Tuning a minibinder against a siderophore-interacting protein

The target, a Microbacteriaceae siderophore-interacting protein C-terminal domain-containing protein (possibly just one domain): MSVVMNGLVTATEGTSRVLLAGTTSSIATLQHLASGLGERVRGQVFVEVASAAEIVPFETPELITVAWLVRETRSGEPGTCETCRPGQALGRAVRAWVSEMSTGDLEVDGGELVVFIDGTDALVHELRLDMVDRIGSSTGSGTFVR

The 77-residue starting binder: SEMLDSARREIDLLKRRMERSSSPRFYYVLLEVVYKELMSIPESAFESERDRARLRYLRRRAKAILEEGKRALEAAQ

Backbone model:
Amino acid sequence: MSVVMNGLVTATEGTSRVLLAGTTSSIATLQHLASGLGERVRGQVFVEVASAAEIVPFETPELITVAWLVRETRSGEPGTCETCRPGQALGRAVRAWVSEMSTGDLEVDGGELVVFIDGTDALVHELRLDMVDRIGSSTGSGTFVR
Amino acid sequence: SEMLDSARREIDLLKRRMERSSSPRFYYVLLEVVYKELMSIPESAFESERDRARLRYLRRRAKAILEEGKRALEAAQ
């Protein structure tokens, strides 16, 4: 055990968890990113689409869950009866996931977290900035938010 | 500028992650995304020549890291 485990311990630091988020235009990029992940990486993919017709096959390593966020079936602004605007469903899902899955303690959280958020809408841009402030670190915590 | 400072830190972080991670292809693709964004910014977006030169430097640095990373990934296969 010790010799084999010592060899494994000297392996380079790896990504433990990911959150990959984007919209319809992001699908190819998100798939390309997911294809580069090792089988032991845990995490979540969120893809916001306008309608169920935009859902496509999306392959991930076994420990990563994919959730499709369909705007036309989701409530928008409270009290308006309107459906979600672009970026709104994604923002809600990402914020909820991060709130539940990130305490700031790497051992409690299950390792380093890499967050990638792609999209061109103003709400997606604001979400990215919020995540940098919320979980990004000027102190070098090992969390990366793009 | 803050954008250029942020880009430099991202490039340096992604380089380290490609070298140390068990998922180096993932970080290679991330750096490709950063490079594409750097290339999409016209030099005219910056008023100072210093910042325009910094943009050109960061583009060259990201490209060199990607070329080295691509060779390393291909050699591992």

The target's site spanned a helix (T29 to G36), strand residues V18, L20, V114 and F116, neighbouring loops, and the tail from G140 to R146. Structures and binding outcomes alike were computed, not measured. Each variant was built from the current lead, initially the starting binder, and swaps always refer to binder residues.

1. S22T+L30Y. Loop residue S22 grazed target E13 to T15, while L30, in the binder's second helix, rested on target L33 and F116. With these swaps, predicted affinity slipped. T22 met target E13 and Y30 also reached target R146, but the binder shifted and its S23 lost a hydrogen bond. Tyrosine may have been too bulky.

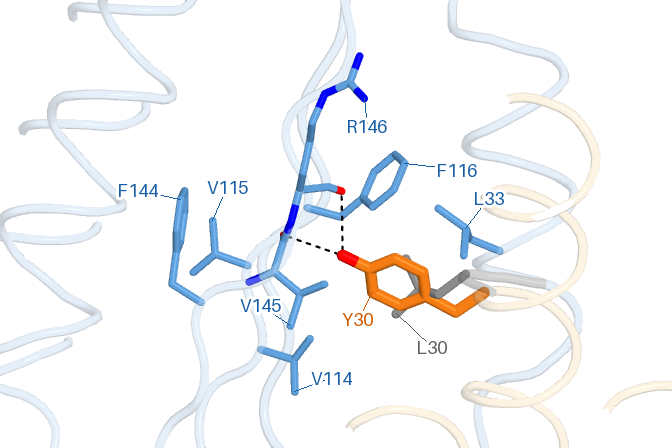
L30Y near target L33, F116 and R146, with the old side chain gray, the new one orange and target residues blue. Here and below, any dashes link polar atoms that lie close in one sampled model; some don't hold up in repeat predictions, and the text doesn't count them.

2. F26I+E37Y. In the second helix, F26 nestled among target L20, L33, G36, L37 and V114, and E37 formed a salt bridge with target R146. This variant was the weaker predicted binder. I26 reached only target L33 and L37, and the bridge vanished. An underfilled pocket and the lost charge pair could both have mattered.

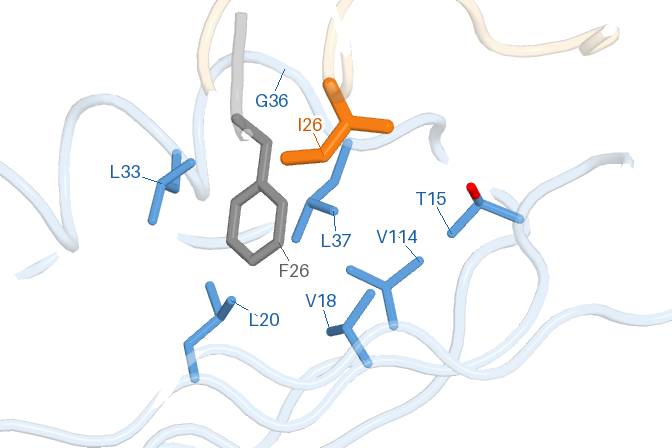
F26I among target L20, L33, L37 and V114.

3. L13F+V29I. First-helix L13 touched target F144, and second-helix V29 touched target H32 and L33. The pair improved predicted binding and became the current lead. Both positions kept their partners, perhaps fitting them more snugly with larger side chains. As the binder shifted, its R25 gained a hydrogen bond to target S35 and its F26 reached target V18.

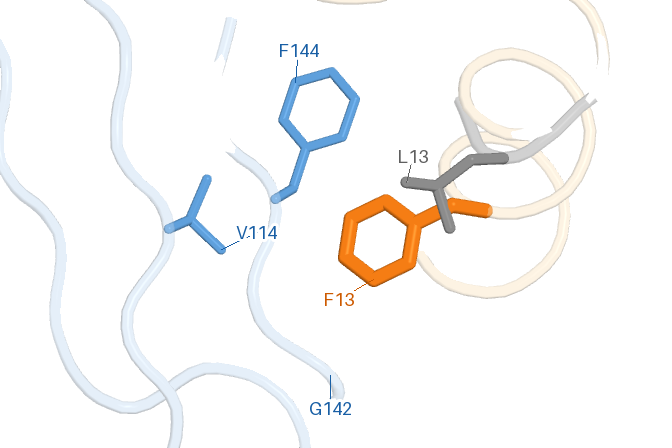
L13F beside target V114, G142 and F144.

4. R25E+A72L. R25 hydrogen-bonded to target S35 and lay against G36, while third-helix A72 brushed target M5. Predicted affinity fell sharply. E25 kept only the G36 contact, L72 found no steady partner, and binder E10 and F13 left target F144. Glutamate cannot donate hydrogen bonds as arginine does, which may have contributed.

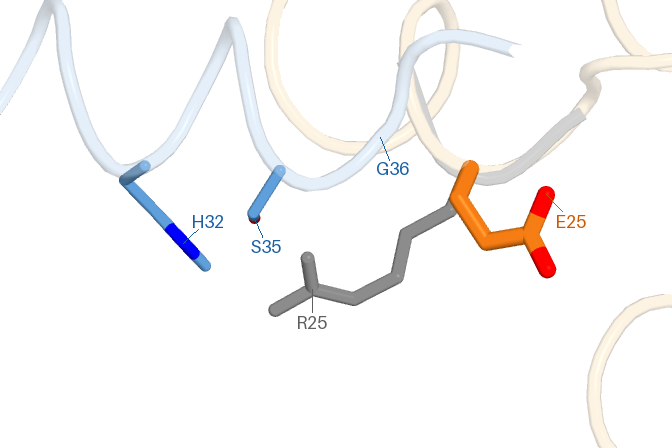
R25E beside target H32, S35 and G36.

5. R17Q+V33I. First-helix R17 formed a salt bridge with target E112, and second-helix V33 sat on target F116. This variant was the stronger predicted binder and took over as the current lead. Q17 had no steady contact, but I33 added target L33 and R146, and binder L30 reached target F144. Extra nonpolar packing plausibly outweighed the lost bridge.

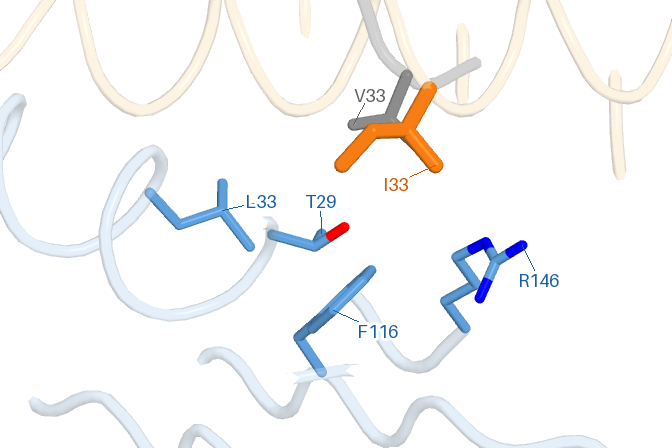
V33I near target T29, L33, F116 and R146.

6. S23M+R25Q. Loop residue S23 touched target L37 and hydrogen-bonded to the G38 backbone, while R25 bonded to target S35. The swaps didn't appreciably move predicted binding, so the current lead stayed. Those hydrogen bonds disappeared, but M23 lay against target L37, G38 and V41, and new polar contacts with target E112 and R146 may have compensated.

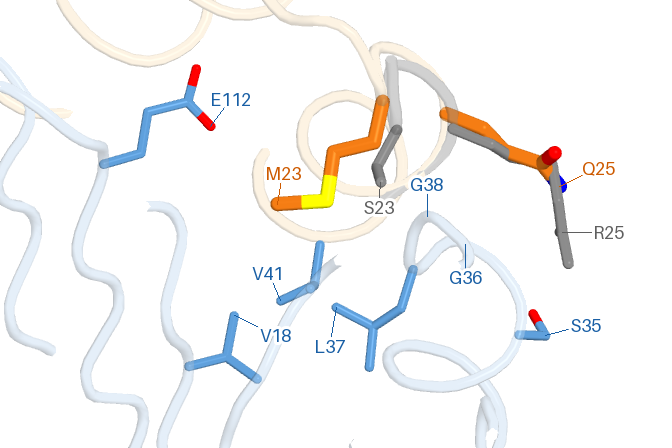
S23M+R25Q near target S35, G36, L37, G38 and V41.

7. S23K+I33V. S23 held the target's G38 backbone, and I33 touched target L33, F116 and R146. Here, predicted affinity plunged. No reliable bound arrangement emerged, leaving no contacts to explain the drop or separate the swaps.

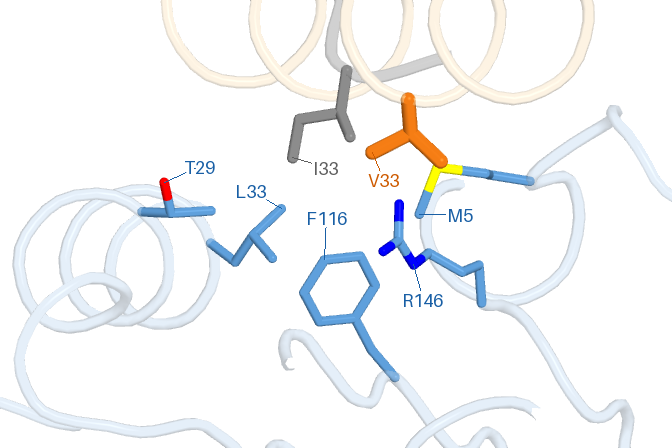
I33V near target L33, F116 and R146.

8. E10L+F13L+R16N. Along the first helix, E10 touched target F144, F13 touched target V114, G142 and F144, and R16 had no steady partner. This variant was predicted to bind more strongly and became the current lead. L10 covered target G142 to F144, L13 moved to target S141, and N16 stayed free. Binder M3, A7 and E37 also gathered around target F144, suggesting a better enclosure for its hydrophobic ring.

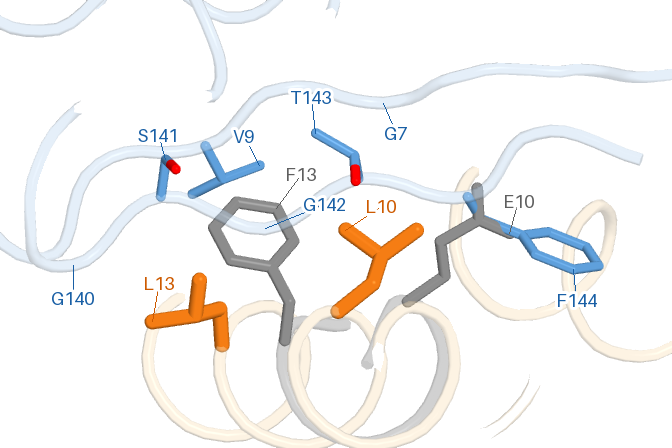
E10L+F13L along target S141, G142, T143 and F144.

9. A7W+I29L. First-helix A7 sat against target F144, and I29 against target H32 and L33. Together, the swaps severely impaired predicted binding. L29 kept the same partners, but W7 made no steady contact, and binder M3 and E37 lost target F144. Tryptophan may have been too large for that enclosure.

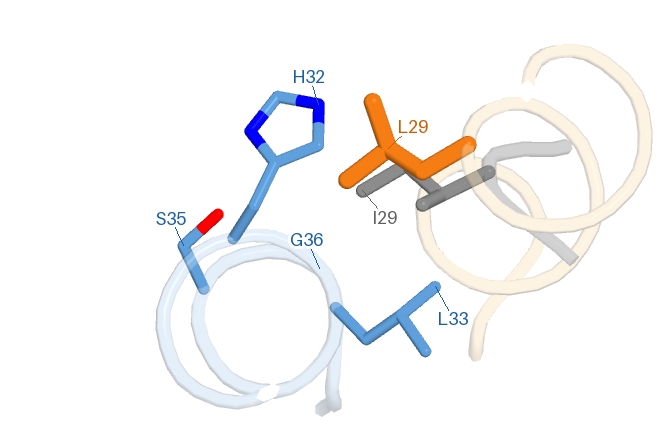
I29L beside target H32 and L33.

10. F26Q+E32Y. F26 filled its pocket around target L33 and L37, while neighbouring second-helix E32 only skimmed target H32. Predicted affinity dropped steeply, and the binder could not be placed with confidence. Polar glutamine would likely suit that greasy pocket poorly, though neither swap was tried alone.

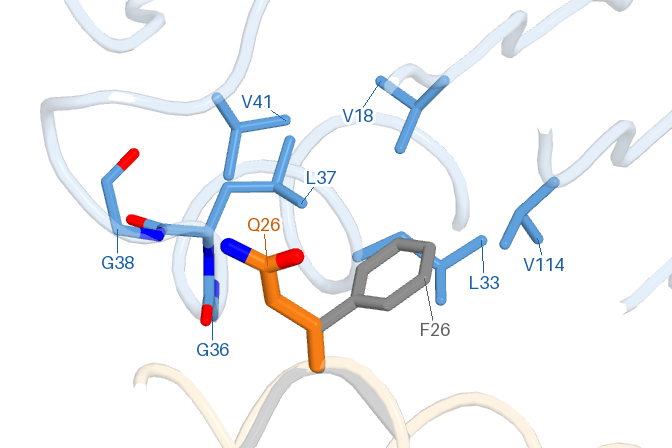
F26Q, overlaid on the current lead's pose, near target V18, L33, L37 and V114.

11. Q17R+S23Q+I33V. Q17 by now hydrogen-bonded to target E112, S23 to the target's G38 backbone, and I33 touched target L33 and F116. This variant was a far weaker predicted binder. R17 regained its salt bridge, Q23 bonded to target S16 instead, and V33 traded target L33 for T29. Thinner packing may have hurt, as may binder E37 approaching the like-charged target D118.

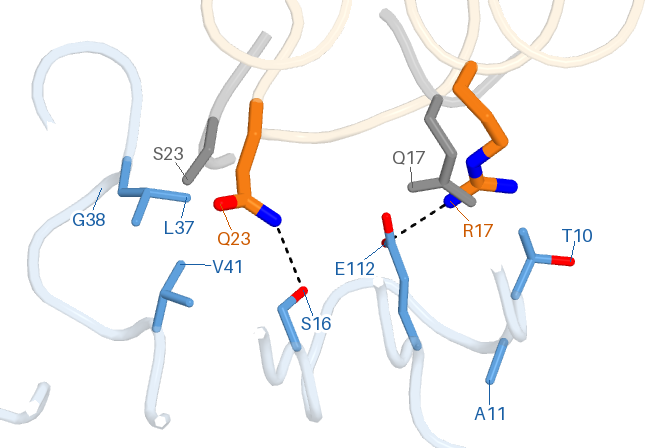
Q17R+S23Q near target S16, G38, V41 and E112.

12. E32V+I41V. E32 lightly touched target H32, and I41, in the loop after the second helix, rested on target F144 and R146. The pair greatly weakened predicted binding. V32 had no steady partner, V41 merely brushed target M1, and binder M3 and A7 lost target F144. Isoleucine's extra carbon may have helped hold the tail.

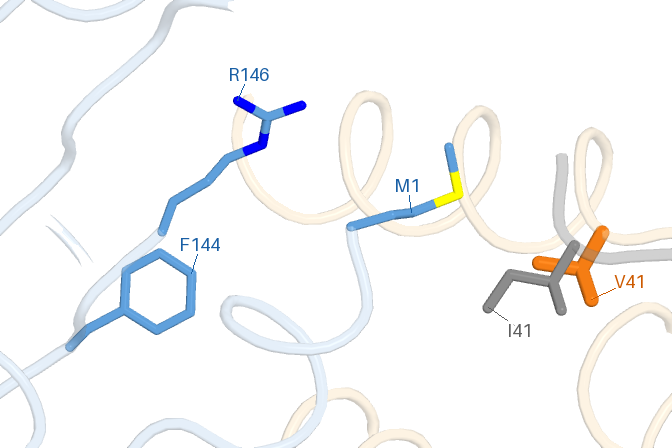
I41V near target M1, F144 and R146.

13. A7E+Y27F+E37K. A7 and E37 flanked target F144, E37 also paired with target R146, and second-helix Y27 leaned on target V114. With these swaps, predicted affinity declined. F27 kept its contact, but E7 had no steady partner and K37 hardly reached target R146. Putting charge beside a hydrophobic ring and lysine opposite arginine probably loosened the tail.

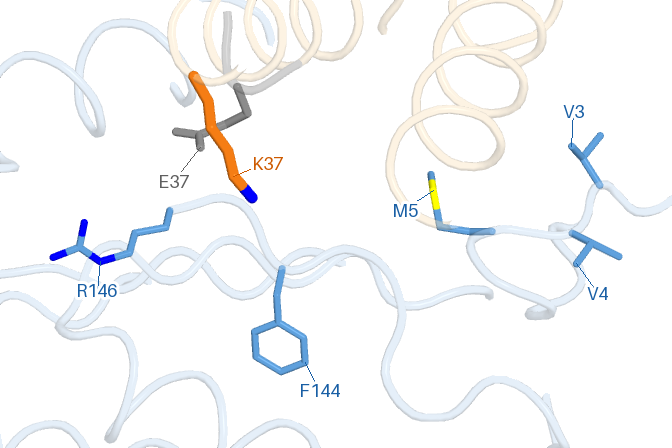
E37K near target F144 and R146.

14. A7Q+R25N+Y27N. A7 touched target F144, R25 bonded to target S35, and Y27 touched target V114. This variant was much the weaker predicted binder. Q7 and N27 made no steady contacts, and N25 kept only target G36. Losing the S35 bonds had been tolerable in variant 6, so the lost packing seemed the likelier cause.

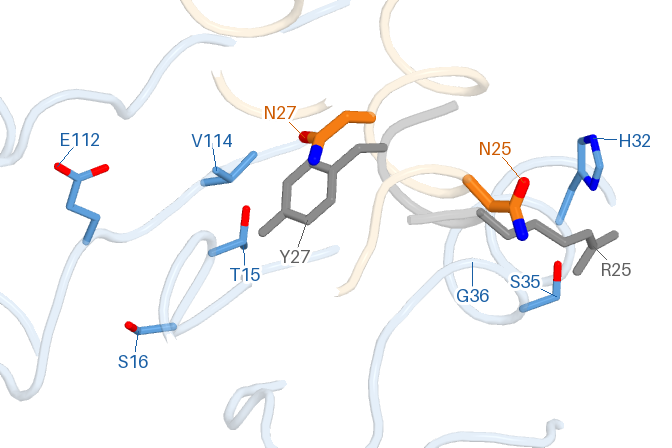
R25N+Y27N near target S35, G36 and V114.

15. L10Y+Q17Y. L10 lay along target G142 to F144, and Q17 bonded to target E112. The two tyrosines impaired predicted binding. Y10 moved to target V145 and Y17 to target V9 and V114, while binder M3 and A7 lost target F144. The bulky rings may have pushed the first helix out of place.

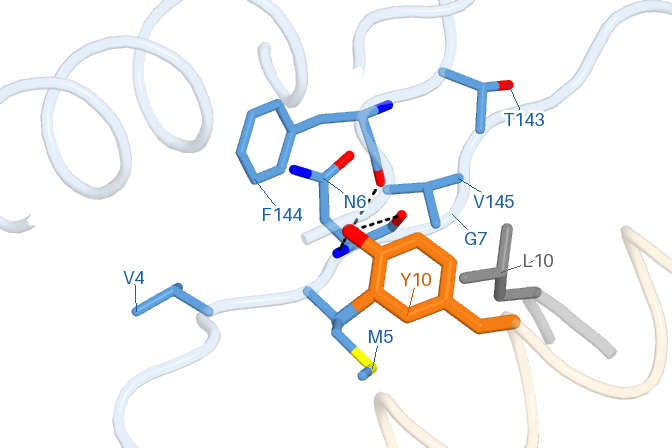
L10Y near target T143, F144 and V145.

16. S6K+E37L. First-helix S6 grazed target T143, while E37 touched target F144 and paired with R146. Predicted affinity sank a long way. K6 had no steady partner. The new leucine still touched target R146 but could not balance its charge, and binder S40 and I41 lost that arginine too, suggesting the salt bridge had organized this corner.

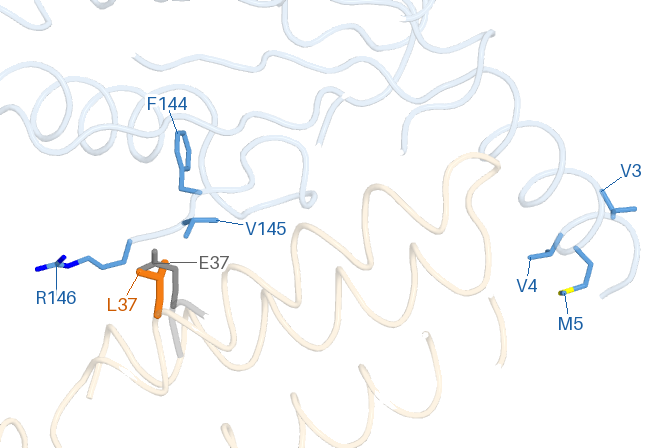
E37L near target F144, V145 and R146.

The best design overall was variant 8, predicted to bind far better than the start, with a confidently modelled interface. It carried E10L+R16N+R17Q+V29I+V33I, and position 13 had returned to leucine.

Its sequence: SEMLDSARRLIDLLKNQMERSSSPRFYYILLEIVYKELMSIPESAFESERDRARLRYLRRRAKAILEEGKRALEAAQ

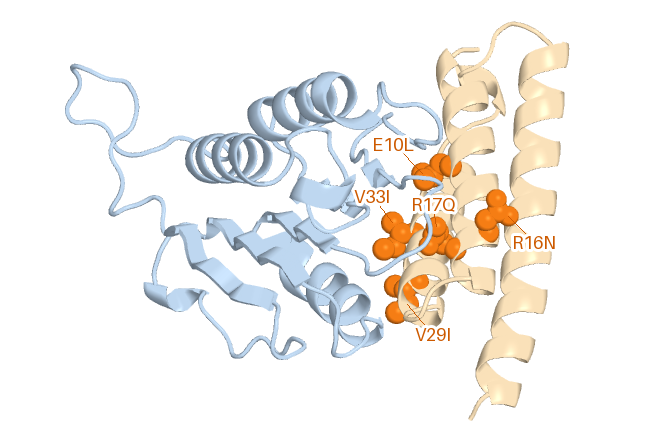
The whole final complex, with the target pale blue, the binder pale orange and side chains that differ from the start as orange spheres.

Because swaps always came in groups, lessons about single positions remained inferences. The predictions favored two hydrophobic grips. In one, binder F26 filled the pocket of target V18, L20, L33, L37 and V114, supported by an aromatic ring at 27 and aliphatic I29, L30 and I33 spanning target H32, L33 and F116. In the other, binder M3, a small A7, L10, L38 and I41 enclosed target F144, with acidic E37 and hydrogen-bonding S40 securing target R146.

At the edges, the predictions favored binder Q17 facing target E112, while the hydrogen bonds from binder S23 and R25 appeared replaceable in one combination. They argued against smaller or polar side chains at binder position 26, larger ones at 7, tyrosine at 10 or 30, valine at 33 or 41, and removing the negative charge at 37.